The target is a nuclear transport factor 2 family protein from Streptomyces prunicolor.

Target sequence: MNSPRTTSPATVPTTADRLDLITVCSRLGHHVDFREWDRLPALFAPSVLVRHTGSDTRGEPVPTPRDAVVAQWREARERVLATHHLVTNHLVSVTGDTATATAMFQSTHVVPGESGPRRLARGGRYVYGFARTATGWQITAITIEVLWDDRTLA

Starting minibinder sequence: MSEEEAREVLRRMLERHKELVRELRENKGNKKVLRRVLRELGKLAKTAKELSKYPVTPDYDEDAPFISFKGLMLKAMQYMYRAKKLIAQ

Modelled complex:
């Protein structure tokens, strides 16, 4: 019996896979911060498992159509004057045609306030799932884990 | 309707949404309950759509920052999708 030809070690991605996966993570933040909403759907699989651990403490992953993910993120920022995401410390693992990554984030939201615009920051971790497709890696899952938030420290 | 009144309505609708989500989680195998939850989420989404003309900046809330009537409509629709998937199993 022939062994599968995709026998690269599951935990050691190729340089190309690592670069491609980190690029998808970077494009996500870039498109959100510059409100390039028309470019976001291409980063996602048709259905995405979305999980937030913040205000939905211990929330379950929720299957969500990719256009709904984009609509929700766009709406959440309709009244936000600006966002800025710094995403670093990527750890990537590839198993055949699936992959995972984690990254640390710090994000800033500039919001309206009675005395003028306010900056609110939070930090935490993104946990991503991916599938390889004919057009590249697409996000199949994203978990947002908030570790700290200026609004809760005040 | 004033912004303060709209914010209070939004808060009550968010509480209702959380109750429906809890019922969904606790009754994943009960299609009768899931169909009721689906209908109630649909009503909630419709009302939130109608009220989306009232721009509301929510007060700070650890559980629901930056949500609006349109945001609530979108969340309700997300859980309607989940309920439909569970009913189809």
């Amino acid at each position: 019996m022939n062994s599968p030809r995709t026998t690269s070690p599951a935990t050691v991605p190729t340089t190309a896979d690592r670069l491609d996966l980190i690029t998808v993570c970077s494009r996500l933040g870039h498109h959100v911060d510059f409100r390039e909403w028309d470019r976001l759907p291409a980063l996602f699989a048709p259905s995405v498992l979305v999980r937030h651990t913040g205000s939905d403490t211990r929330g379950e992953p929720v299957p969500t159509p990719r256009d709904a993910v984009v609509a929700q993120w766009r709406e959440a920022r309709e009244r936000v004057l600006a966002t800025h995401h710094l995403v670093t410390n990527h750890l990537v693992s590839v198993t055949g045609d699936t992959a995972t990554a984690t990254a640390m984030f710090q994000s800033t939201h500039v919001v309206p306030g009675e005395s003028g615009p306010r900056r609110l920051a939070r930090g935490g971790r993104y946990v991503y799932g991916f599938a390889r497709t004919a057009t590249g890696w697409q996000i199949t899952a994203i978990t947002i884990e908030v570790l700290w938030d200026d609004r809760t420290l005040a | 309707m004033s912004e303060e009144e709209a914010r209070e309505v939004l808060r009550r609708m968010l509480e209702r949404h959380k109750e429906l989500v809890r019922e969904l989680r606790e009754n994943k195998g009960n299609k009768k309950v899931l169909r009721r939850v689906l209908r109630e989420l649909g009503k909630l989404a419709k009302t939130a759509k109608e009220l989306s003309k009232y721009p509301v900046t929510p007060d700070y809330d650890e559980d629901a920052p930056f949500i609006s009537f349109k945001g609530l409509m979108l969340k309700a629709m997300q859980y309607m999708y989940r309920a439909k998937k569970l009913i189809a199993q």

All structures and binding outcomes described here are computed predictions, not measurements.

The first candidate, Tyr79Asp in the binder's third helix, is predicted to diminish binding. It trades a large aromatic side chain for a short, negatively charged one. Neither the starting design nor the candidate can be placed reliably on the target, so contacts cannot explain the difference. The starting design remains the running best.

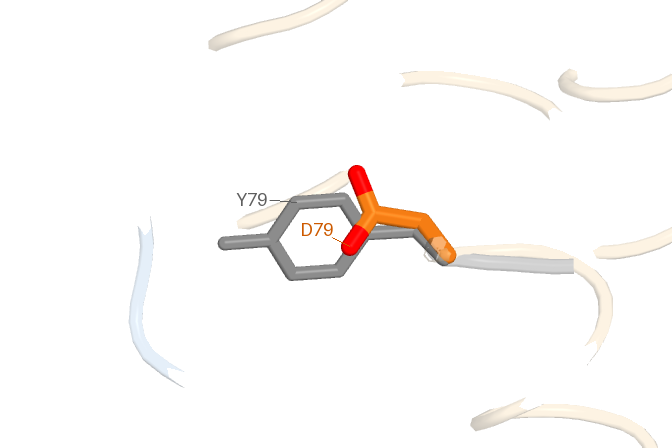
Tyr79Asp, with the old binder overlaid on the new pose, the old side chain in gray and the new one in orange; target residues, blue in these close-ups, are too distant to appear here. Dashes in these pictures mark polar contacts in a single prediction; the discussion ignores those that don't recur across predictions.

With Lys28Arg, in a binder loop, predicted binding is weaker. The positive charge stays, now spread over a broader guanidinium group, but the binder's placement is still too uncertain to suggest a reason.

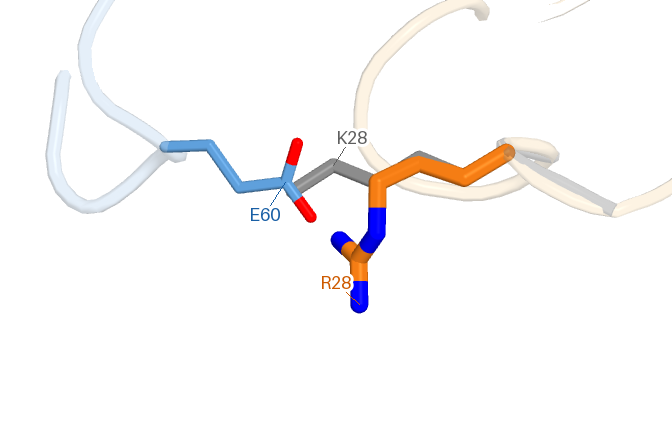
Lys28Arg near target Glu60, with the old binder overlaid on the new pose.

Tyr81Val, in the third helix, also gives weaker predicted binding. Valine removes the ring and hydroxyl and is generally less comfortable in a helix. There is no dependable pose in which to check whether either matters.

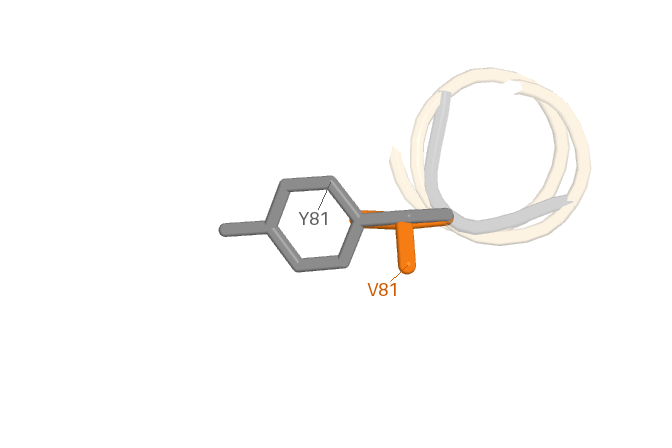
Tyr81Val, with the old binder overlaid on the new pose and no target residue close enough to show.

Tyr81Ile is likewise predicted to diminish binding. Isoleucine offers more nonpolar surface than valine, yet the binder still has no well-defined place on the target. Both results hint that hydrophobicity alone does not replace this tyrosine.

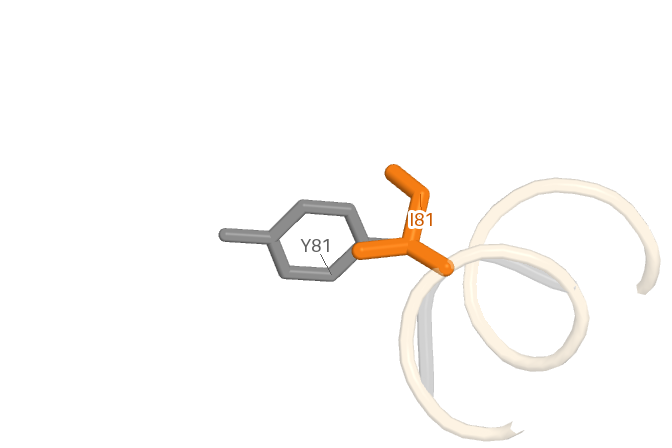
Tyr81Ile, with the old binder overlaid on the new pose and no target residue in range.

For Tyr79Trp, predicted binding is weaker than for the starting design. The pose remains uncertain, so the lesson is limited: keeping an aromatic side chain while enlarging it does not help here.

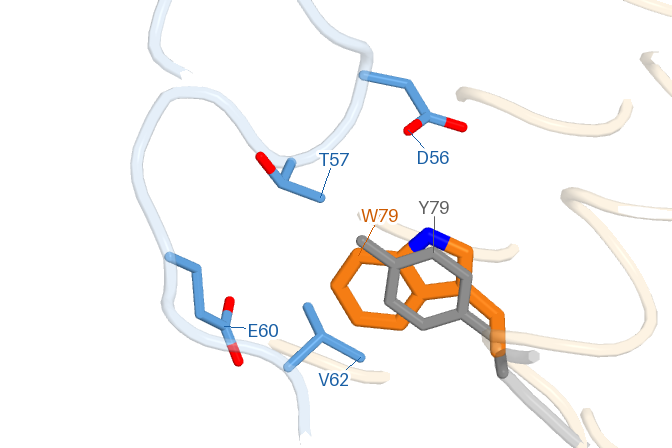
Tyr79Trp with target Asp56, Thr57, Glu60 and Val62.

Leu74Phe, earlier in the third helix, is predicted to diminish binding. A flat ring replaces a branched aliphatic side chain, again without any trustworthy contacts to compare. The starting design stays the running best.

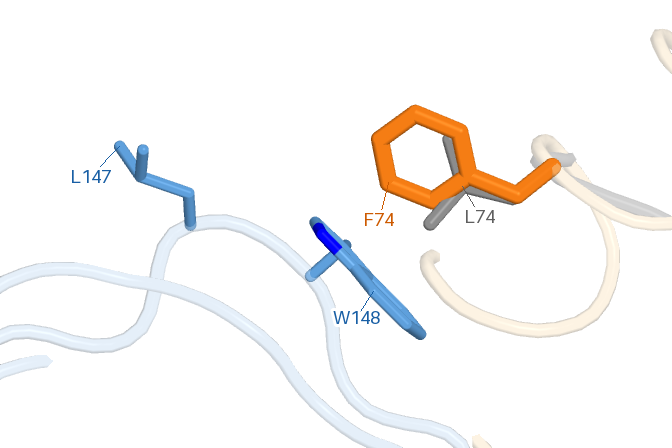
Leu74Phe near target Leu147 and Trp148, with the old binder overlaid on the new pose.

Lys85Ile, near the end of the third helix, is predicted to boost binding. The binder now takes a well-defined pose, in which Ile85 rests against Pro63 on a target strand. A proline ring presents a nonpolar surface, which plausibly suits isoleucine better than a flexible, charged lysine. This candidate becomes the running best, and Ile85 is carried forward.

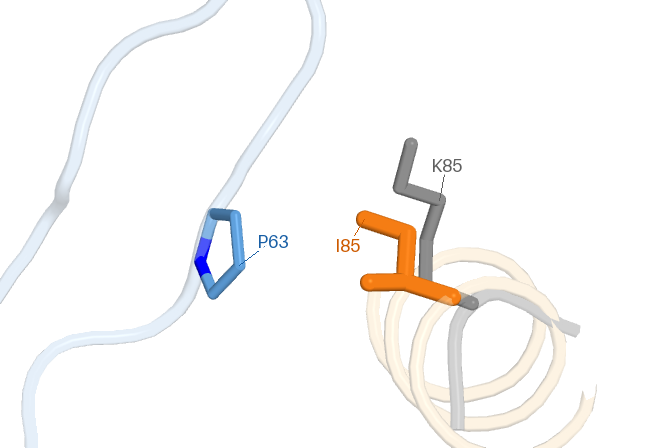
Lys85Ile beside target Pro63.

Leu74Gln makes predicted binding much weaker. In the running best, binder Leu74 lies against Ala71, Gln72 and Glu75 of a target helix, and its backbone hydrogen-bonds to Gln72. With glutamine, the complex loses its reliable pose. Glutamine could make the same backbone bond, so the likelier cause is a polar amide where leucine covers nonpolar parts of the helix. Taken with the earlier phenylalanine result, this suggests that both shape and hydrophobicity matter.

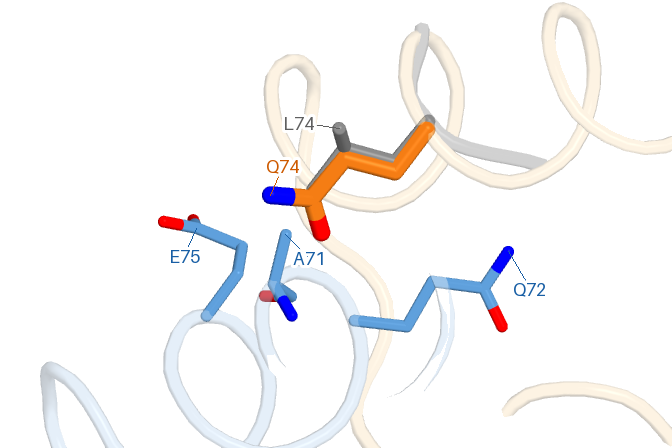
Leu74Gln overlaid on the earlier design's pose, with target Ala71, Gln72 and Glu75.

Ile85Pro is predicted to diminish binding sharply. The edit removes the isoleucine that meets target Pro63, and the binder's placement becomes uncertain again. Although nonpolar, proline has a shorter reach and lacks the backbone NH that a helix uses for hydrogen bonding. It may both miss the target and distort the end of the helix.

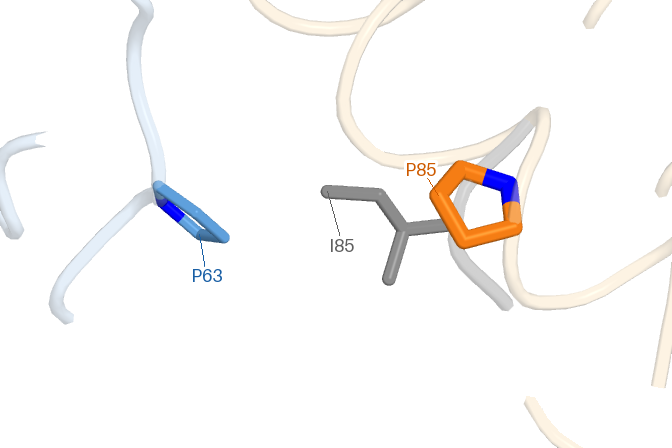
Ile85Pro overlaid on the earlier design's pose, with target Pro63.

Predicted binding is weaker with Tyr81His. Binder Tyr81 lies along target Pro63, Thr64 and Pro65, whereas histidine only grazes the prolines. Binder Ile85, a helical turn away, also loses its contact with Pro63. The smaller, more polar ring seems unable to cover this stretch of strand, and a need for a broad ring would also fit the valine and isoleucine results.

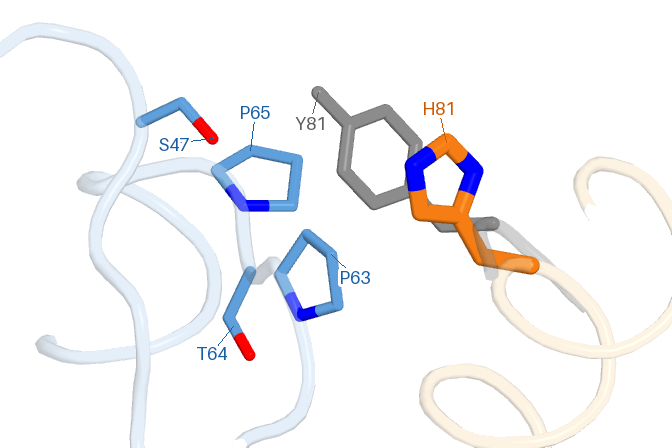
Tyr81His with target Ser47, Pro63, Thr64 and Pro65.

Arg25Ser, in the binder's first helix, is predicted to boost binding greatly. Despite their opposite charges, binder Arg25 only leans against target Glu60, with no salt bridge, while serine forms a hydrogen bond to that glutamate. A binder loop engages elsewhere too: its Tyr60 hydrogen-bonds to the backbone of target Arg79 and meets target Pro112, and its Asp61 forms a salt bridge with target Arg118. One reading is that the shorter side chain lets the whole binder settle into a better fit. Ser25 joins Ile85 in the running best.

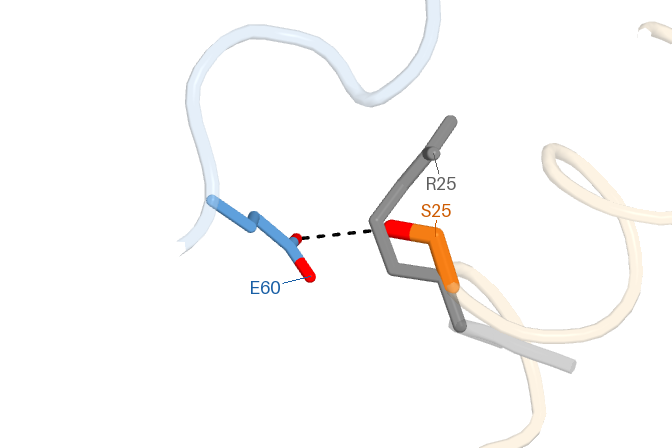
Arg25Ser beside target Glu60.

With Tyr79Glu, predicted binding is much weaker. Glutamate still touches target Val62, as tyrosine does, but the wider interface changes. Binder Tyr60 loses target Arg79 and Pro112, the salt bridge from binder Asp61 to target Arg118 breaks, and binder Asp63 comes close to the like-charged target Asp56. A new salt bridge between binder Arg82 and target Glu60 does not compensate. Since aspartate and tryptophan also fare poorly here, tyrosine may have the size and neutrality to seat the binder beside this acidic part of the target.

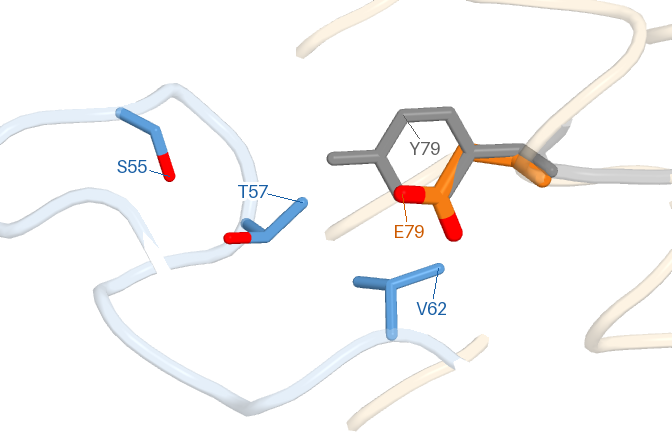
Tyr79Glu with target Ser55, Thr57 and Val62.

The binder loop edit Tyr60Gln is predicted to diminish binding substantially. The tyrosine sits against target Val111 and Pro112 and hydrogen-bonds to the backbone of target Arg79; glutamine merely brushes target Arg118. Binder Asp61 loses its salt bridge to Arg118, and binder Asp63 its backbone hydrogen bond to target Arg151, although binder Pro65 gains a contact with Arg151. The ring probably anchors the loop on a nonpolar patch, holding its neighbors in position for their polar contacts.

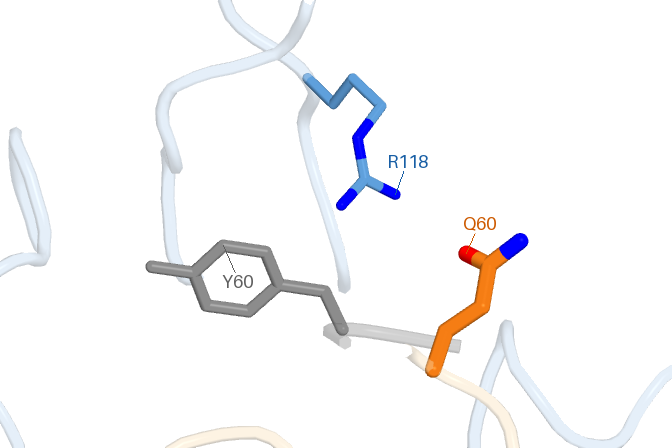
Tyr60Gln near target Arg118, with the old binder overlaid on the new pose.

Ile85Val leaves predicted binding much weaker. Valine is only one carbon smaller, yet it keeps no consistent contact with target Pro63, and the hydrogen bond from binder Tyr60 to the backbone of target Arg79 disappears as well. Alongside lysine and proline, this suggests that the position needs a nonpolar side chain with enough reach.

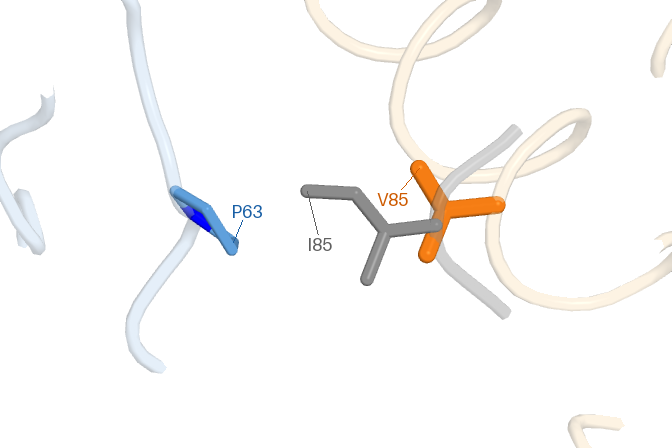
Ile85Val with target Pro63.

Predicted binding is stronger with Arg82Tyr, in the third helix. Arginine contacts only target Pro63. Tyrosine keeps that contact, extends across target Val62 and Glu60, and hydrogen-bonds to Glu60. A ring tipped with a hydroxyl appears well matched to a place where a nonpolar strand adjoins an acidic loop. Tyr82 is carried forward with Ser25 and Ile85 in the running best.

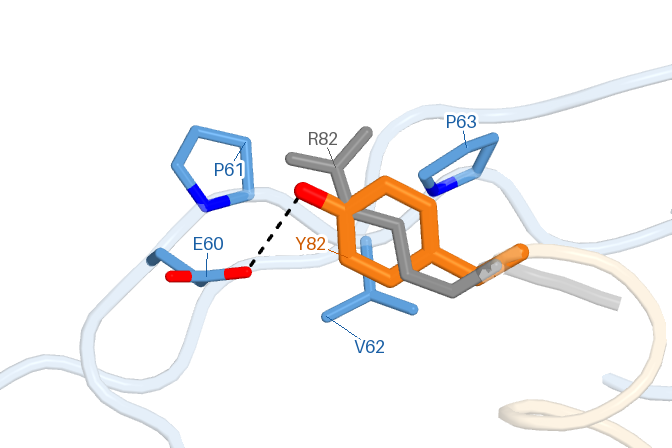
Arg82Tyr with target Glu60, Pro61, Val62 and Pro63.

Asp59Glu, in a binder loop, is predicted to diminish binding. Aspartate has no lasting contact with the target, and the longer glutamate only skims target Arg151. Its binder neighbors change partners: Tyr60 gains contact with Arg151 but loses target Val111, while Asp61 gains a backbone hydrogen bond to Arg151 but loses its salt bridge with target Arg118. Binder Tyr81 also loses a hydrogen bond to target Ser47. Even with charge preserved, a residue outside the contact surface can apparently alter how a loop sits.

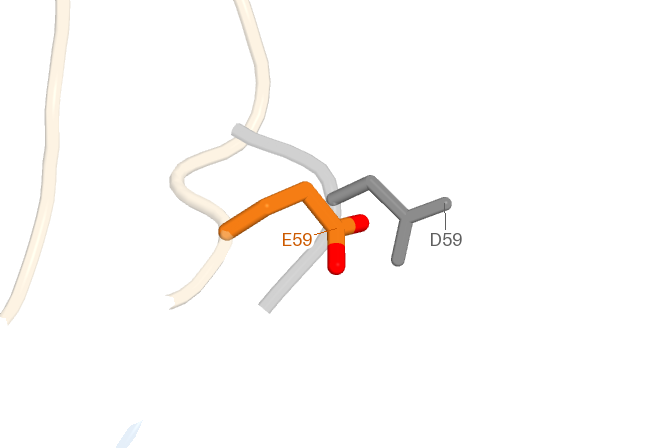
Asp59Glu, with no target residue near enough to be drawn.

Arg7Lys, in the first helix, leaves predicted binding essentially unchanged. Neither side chain makes a persistent contact with the target, and both are positive and well suited to a helix, which likely explains the tolerance. The edit is not carried forward.

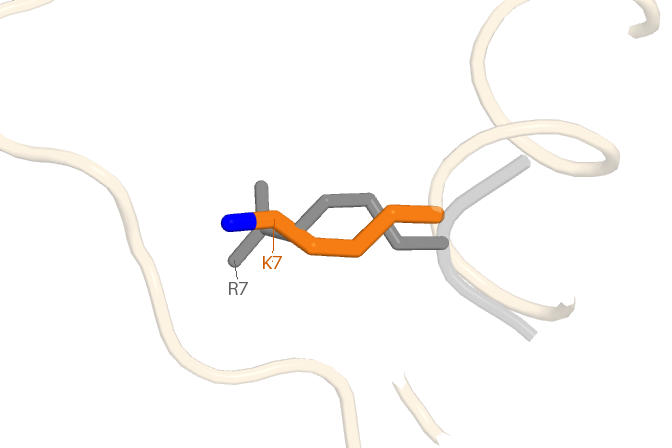
Arg7Lys, with no target residue close enough to appear.

The best design overall is Arg25Ser/Arg82Tyr/Lys85Ile. Its predicted binding is much stronger than that of the starting design, and its interface is modelled with confidence.

Final sequence: MSEEEAREVLRRMLERHKELVRELSENKGNKKVLRRVLRELGKLAKTAKELSKYPVTPDYDEDAPFISFKGLMLKAMQYMYYAKILIAQ

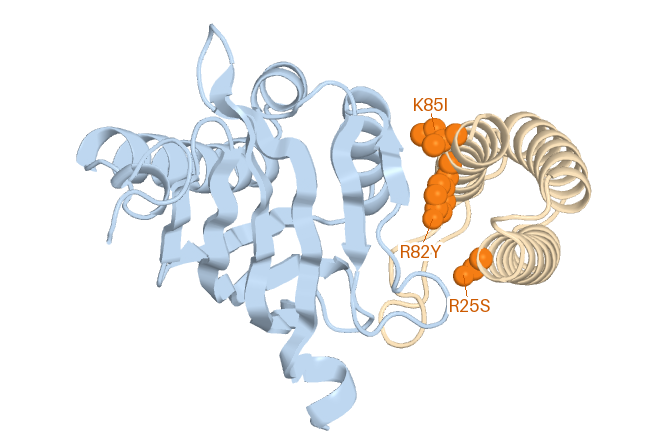
The whole final complex, with the target in pale blue, the binder in pale orange and the side chains changed by Arg25Ser/Arg82Tyr/Lys85Ile as orange spheres.

The predictions favor a binder whose third helix covers the target strand from Val62 to Pro65 with tyrosine rings and a sufficiently long aliphatic side chain. Binder Tyr79 meets Val62, Tyr81 spans Pro63 to Pro65 and hydrogen-bonds to target Ser47, Tyr82 links the strand to target Glu60, and Ile85 reaches Pro63. Against the neighboring target helix, leucine is preferred at binder position 74. Binder Gln78, untested by any edit, hydrogen-bonds to target Thr64 and Gln72.

Around target Glu60, the predictions favor hydroxyl groups, from binder Ser25 and Tyr82, over arginines at those positions, while binder Lys28 supplies a salt bridge. In the binder's long loop, they favor an aromatic Tyr60 against target Val111 and Pro112, with binder Asp61 paired to target Arg118 and binder Asp59 left as it is.

The binder edits to avoid, as far as the predictions go, are acids or tryptophan at position 79, smaller side chains at 81, glutamine or phenylalanine at 74, glutamine at 60, glutamate at 59, and lysine, valine or proline at 85. The evidence against Trp79 and Phe74, as against Arg28, is less secure because it comes from candidates without a reliable pose.